# Minibinder substitutions against a bacterial MIP18 family-like domain-containing protein

Target sequence: MKLREKIIQRLKEVIDPETLVDVVSMGLIKNLNVTEEGNVSLEFQPSSSVCPLALPLALDIENALKTLSEIRDLSVTIRDHQMAVELNRYLKKERE

Starting binder sequence: SLYERAERIARRKYRRFFRLVRRAFRRMIRVDGGEPPEEEEDEEDADEEELVAAAPNPALAALVRRFFRLARAHFELQVDRLYRRMAAQQQ

All structures and binding changes described here were computed, with none measured experimentally.

## K13->S and L63->W

The first mutant combined K13->S in binder helix 1 with L63->W in helix 3. K13 had grazed target E18, and L63 had rested against target M83.

Predicted binding was weaker, so the starting design remained the parent. The mutant could not be placed reliably on the target. Tryptophan may have been too bulky beside M83, but its effect could not be separated from the loss of lysine.

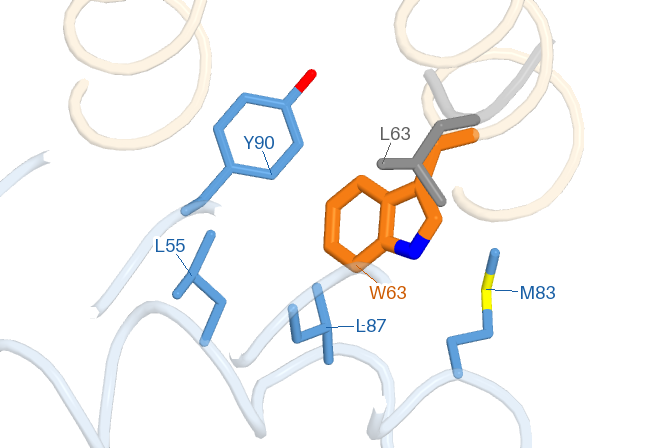
L63->W overlaid on the parent's pose near target L55, M83, L87 and Y90, with the old side chain gray, the new one orange and target residues blue. Only one of the repeated predictions is pictured each time, with dashes for its possible hydrogen bonds; a bond that most other predictions lack is treated as absent in the text.

## F17->N

F17->N replaced a helix 1 ring that had packed against target loop residues P52 and L53.

The modelled interaction got stronger, and this mutant became the parent. N17 kept contact with L53 and hydrogen-bonded to target E18. A small amide probably suited this spot because it could donate a hydrogen bond to the carboxylate, which phenylalanine could not.

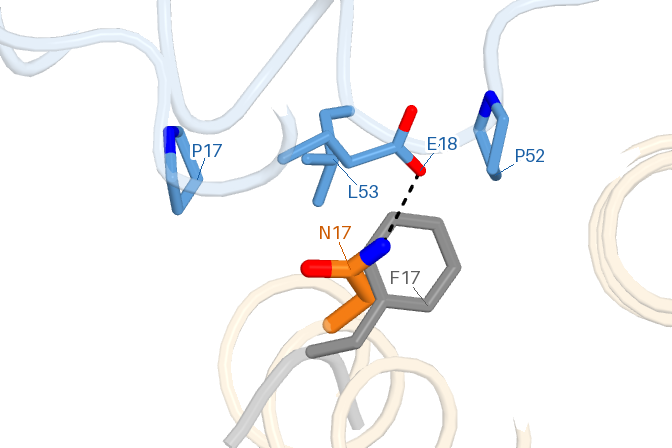
F17->N with target P17, E18, P52 and L53.

## L20->D and R66->G

L20->D changed a helix 1 residue lying against target P17, L53 and P56, while R66->G removed a helix 3 side chain touching target M83.

The pair was predicted to weaken binding and was dropped. D20 only brushed the prolines, and G66 hardly reached M83. Aspartate is a poor partner for a nonpolar surface and glycine can destabilize a helix, so either could have contributed.

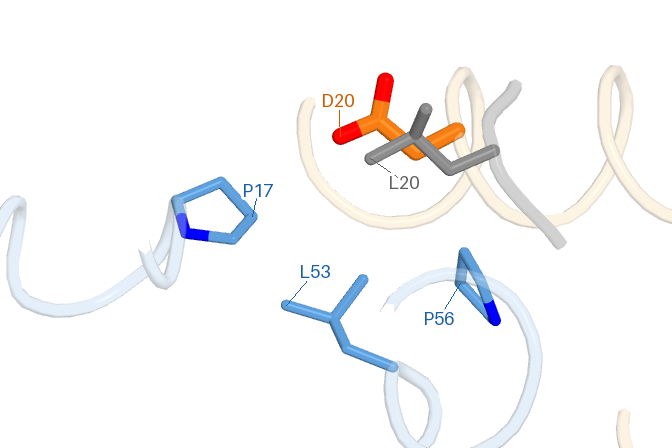
L20->D with target P17, L53 and P56.

## A24->L

A24->L enlarged a helix 1 residue that had sat against L55 and P56 of a target helix.

It was predicted to be damaging, and the parent was retained. No dependable pose emerged to explain why. Leucine matches the nonpolar surface chemically, so crowding among this parent's side chains was one possibility.

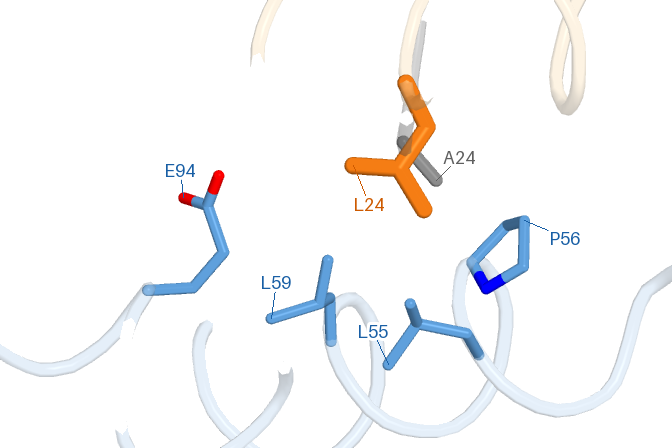
A24->L with target L55, P56, L59 and E94.

## N17->Q and L60->A

N17->Q lengthened the amide that had hydrogen-bonded to target E18, and L60->A shortened a helix 3 residue packed against target Y90.

Predicted binding was weaker, and neither was kept. Q17 still touched E18 and L53 but lost the hydrogen bond, although binder Q78 formed one to E18. A60 scarcely met Y90. Altered amide geometry, thinner cover over the tyrosine, or both could have been responsible.

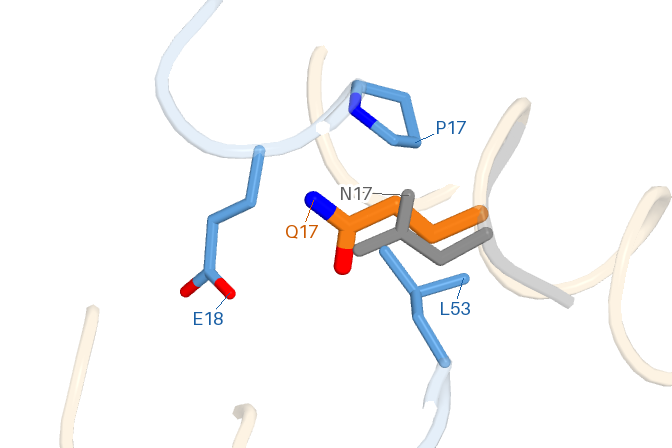
N17->Q with target P17, E18 and L53.

## R16->I and H74->E

In helix 1, R16->I replaced a residue that had skimmed target P17. In helix 3, H74->E replaced one that had hydrogen-bonded to target E18 and touched P52.

The modelled interaction got weaker, leaving the parent unchanged. I16 made no persistent contact. E74 still met P52 but put a negative charge near E18, and binder N17 also lost its hydrogen bond there. Repulsion between the carboxylates was a plausible cause, though it was not tested alone.

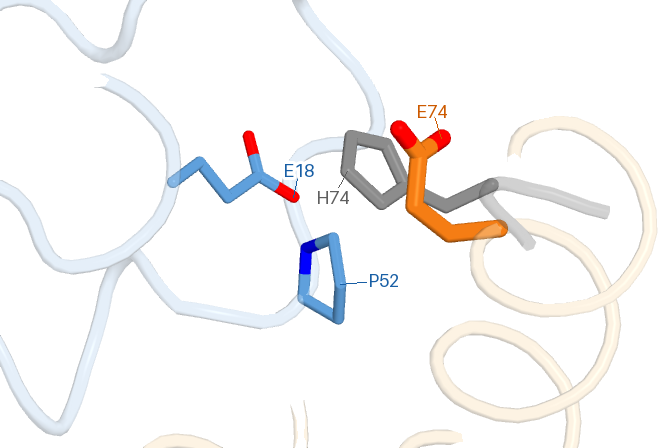
H74->E with target E18 and P52.

## L2->P, R16->Q, V31->R and D32->A

This mutant carried L2->P, R16->Q, V31->R and D32->A, all in helix 1. L2 had no regular target contact, R16 had skimmed target P17, and V31 had touched target K93. D32 had hydrogen-bonded to target Y90 and formed a salt bridge with K93.

Predicted binding was much stronger, and all four passed into the new parent. P2 and Q16 made no lasting contact. R31 formed a salt bridge with target E62 and touched E94, despite lying near the like-charged target K66. A32 rested on Y90, which now hydrogen-bonded to binder N57, while binder R27 lost its salt bridge to E94. Arginine's reach toward the glutamates may have helped, but no single substitution could be credited.

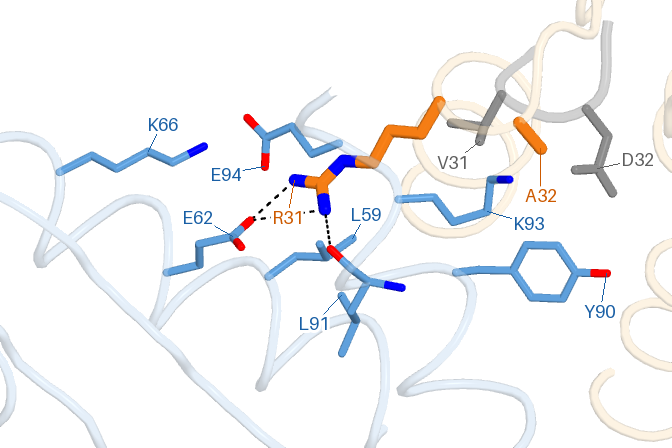
V31->R and D32->A with target L59, E62, K66, Y90, L91, K93 and E94.

## L20->I and L63->M

L20->I and L63->M exchanged two leucines for other hydrophobic residues. L20 had contacted target P17 and P56, and L63 had nestled among target M83, E86, L87 and Y90.

Together they were predicted to weaken binding greatly and were discarded. I20 kept its proline contacts and added L53, but M63 lost L87 and Y90, and the bridge from binder R31 to target E62 disappeared. Side-chain shape seemed to matter beyond hydrophobicity alone.

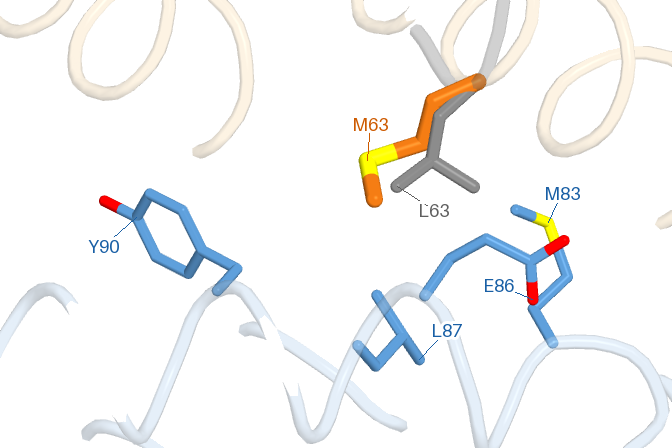
L63->M with target M83, E86, L87 and Y90.

## F67->L

F67->L replaced a helix 3 ring that had spanned target P52, H81, M83 and L87.

The modelled interaction got much weaker, so F67 stayed. L67 held only M83, and binder N17, L20 and A24 lost contacts with target L53, P56 and L55, respectively. Removing this bulk with nothing added nearby probably left a gap that unsettled helix 1 as well.

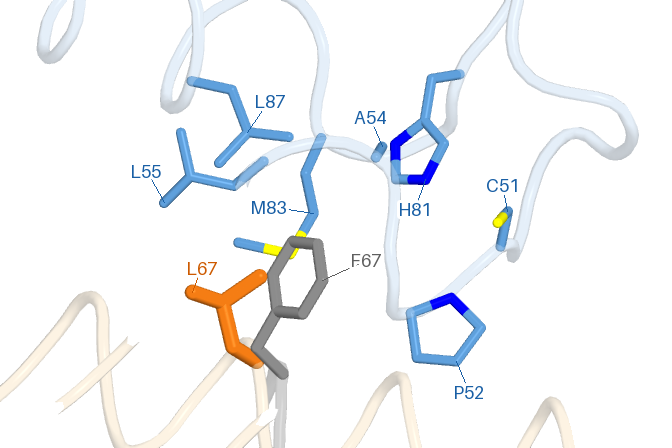
F67->L with target C51, P52, A54, L55, H81, M83 and L87.

## N17->Q and Q78->I

N17->Q was next paired with Q78->I in helix 3. In this parent, N17 had touched target L53, and Q78 had no consistent target contact.

The combination was predicted to be damaging and was set aside. Q17 retained L53, I78 just reached target E18, and binder H74 lost its packing against E18. Isoleucine offers a carboxylate no polar partner, but these small shifts did not clearly explain the result.

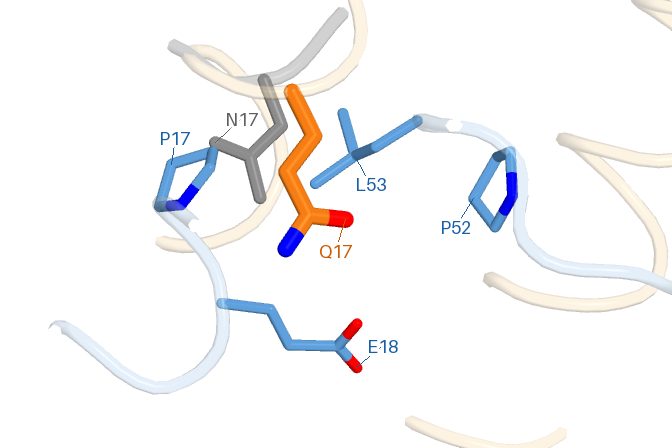
N17->Q with target P17, E18, P52 and L53.

## V21->L and A73->I

V21->L extended a helix 1 residue that had only lightly touched target P52, L53 and P56. A73->I enlarged a helix 3 residue without steady target contact.

Predicted binding was stronger, making this mutant the parent. L21 packed against P56, while I73 still made no regular contact. Binder L70 gained target P52, and the backbone of binder L60 hydrogen-bonded to target Y90. Leucine's extra reach may have filled space over the proline, though I73 could have helped indirectly.

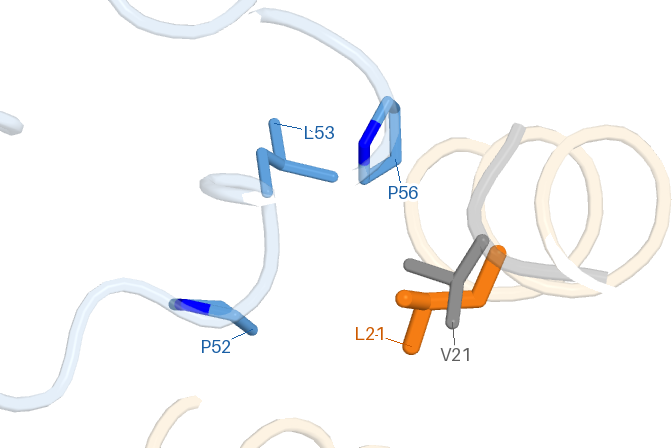
V21->L with target P52, L53 and P56.

## M28->Y and L70->V

M28->Y altered a helix 1 residue lying against target L55, L59 and Y90. L70->V shortened a helix 3 residue that had covered target V50, P52 and M83.

The pair was predicted to be severely damaging, and neither was adopted. The complex had no trustworthy pose. A rigid ring might not have fitted where methionine could bend, and valine might have fallen short of the target loops.

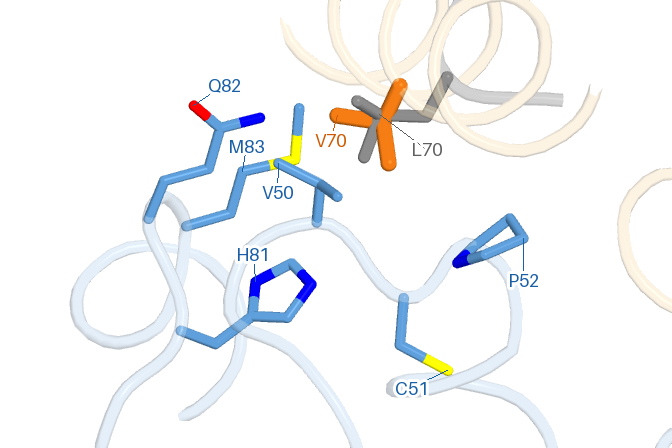
L70->V with target V50, C51, P52, H81, Q82 and M83.

## R66->L and F67->L

R66->L and F67->L changed neighbors in helix 3. R66 had touched target M83 and formed a salt bridge with E86, while F67 had contacted target P52, A54, L55, H81, M83 and L87.

Predicted binding was far weaker, and the parent stood. L66 kept M83 but could not pair with E86, and L67 touched only L55. Helix 1 again lost packing against target L55 and P56. The resemblance to F67->L alone suggested the same gap, with the cost of the lost salt bridge unresolved.

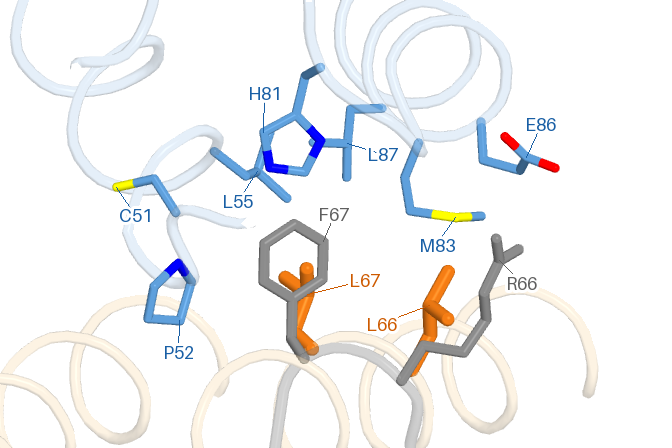
F67->L and R66->L with target C51, P52, L55, H81, M83, E86 and L87.

## L20->S and Q78->K

L20->S replaced the leucine against target P17, L53 and P56, and Q78->K replaced a glutamine that had grazed target E18.

The modelled interaction got much weaker, so both were dropped. S20 reached only P56, and K78 formed no stable contact despite a charge complementary to E18. As with aspartate, a short polar residue at position 20 probably covered the nonpolar patch poorly.

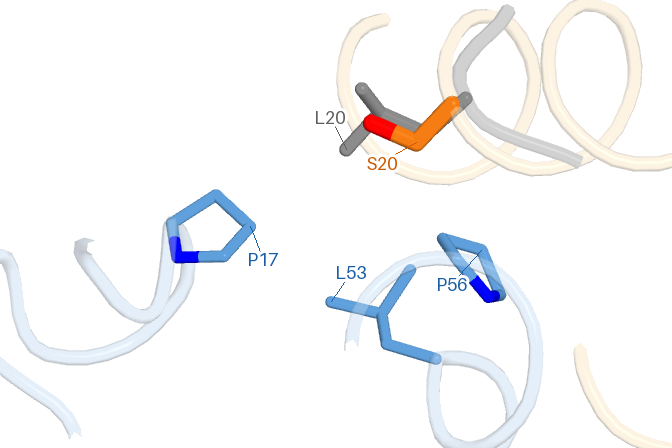
L20->S with target P17, L53 and P56.

## A24->R and L70->K

A24->R and L70->K introduced positive charges into helices 1 and 3. A24 had touched target L55 and P56, and L70 had touched target V50, P52 and M83.

They were predicted to weaken binding sharply and were not kept. No reliable pose was found. Either charge would probably have paid a price for shedding water against these nonpolar residues.

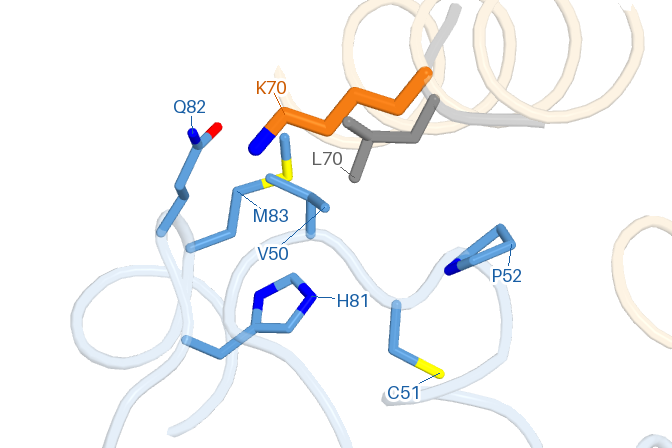
L70->K overlaid on the parent's pose near target V50, C51, P52, H81, Q82 and M83.

## N17->Y and F25->V

N17->Y and F25->V both lay in helix 1. N17 had hydrogen-bonded to target E18 and touched L53, while F25 had leaned on target L55.

Predicted binding was much weaker, and the parent carried on. The mutant's placement was too uncertain to assign contacts. A ring at position 17 may again have suited E18 less than asparagine did, and the smaller V25 may have loosened packing.

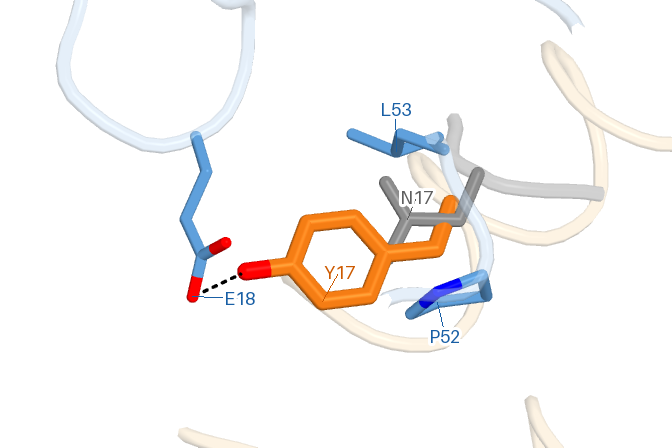
N17->Y with target E18, P52 and L53.

## A24->L and F67->I

A24->L was combined with F67->I. A24 had touched target L55 and P56, and F67 had contacted target P52, A54, L55, H81, M83 and L87.

The pair was predicted to be advantageous and was kept. L24 packed against L55, P56 and L59, while I67 held L55 and M83. Binder L21, A71 and I73 gained contacts with target L53, P52 and V50, respectively, although F25 left target L55 and R31 lost its bridge to target E62.

A24->L alone and F67->L alone had each weakened predicted binding. Because both positions met L55, enlarging one while shrinking the other may have redistributed bulk over the same surface. That remained an inference, since F67->I was never tested alone and the parent had changed in between.

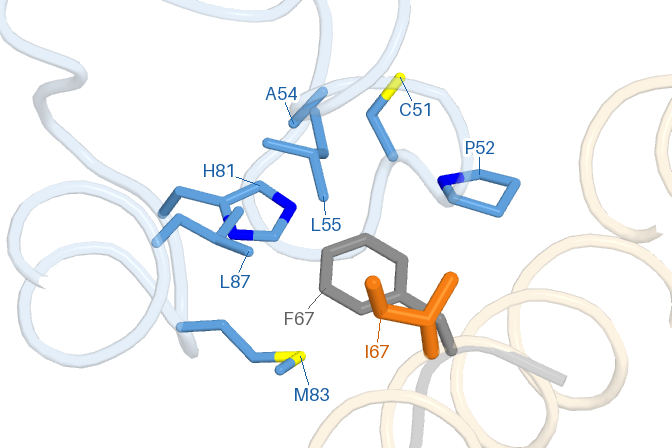
F67->I with target C51, P52, A54, L55, H81, M83 and L87.

## The resulting design

This last mutant was the best overall, with a confidently modelled interface and predicted binding far stronger than at the start. It carried L2->P, R16->Q, F17->N, V21->L, A24->L, V31->R, D32->A, F67->I and A73->I.

Final binder sequence: SPYERAERIARRKYRQNFRLLRRLFRRMIRRAGGEPPEEEEDEEDADEEELVAAAPNPALAALVRRIFRLARIHFELQVDRLYRRMAAQQQ

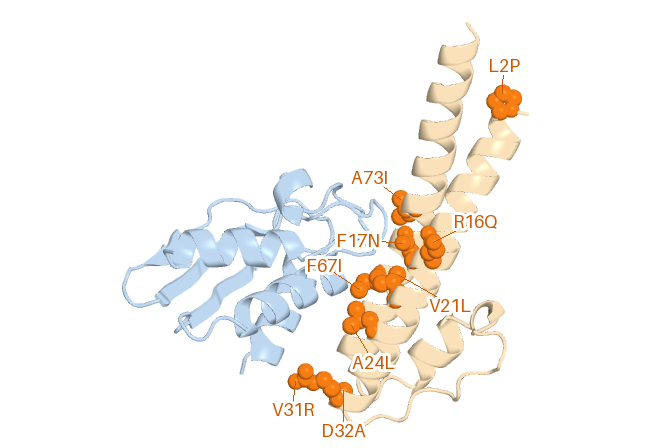
The final complex, with the target pale blue, the binder pale orange and side chains that differ from the start as orange spheres.

## What the predictions favor for this target

The predictions favored a closely fitted hydrophobic center. From binder helix 1, L20, L21 and L24 covered target P17, P52, L53, L55, P56 and L59, and M28 lay against L55 and Y90. From helix 3, I67, L70, A71 and I73 covered target V50, P52, L55 and M83. Binder positions 24 and 67 appeared best chosen together, with alanine beside phenylalanine or leucine beside isoleucine.

Around that center, the favored side chains were polar partners for the target's glutamates. Binder N17, H74 and Q78 hydrogen-bonded to target E18, and K13 to its backbone. Binder R66 and R31 formed salt bridges with target E86 and E94, respectively.

The predictions argued against an aromatic ring at binder position 17 and against leucine at 67 while 24 remained alanine. With less certainty, because the substitutions came in pairs, they also disfavored short polar residues at 20, positive charges at 24 or 70, an acid at 74, glutamine at 17, and replacing L60, L63 or R66.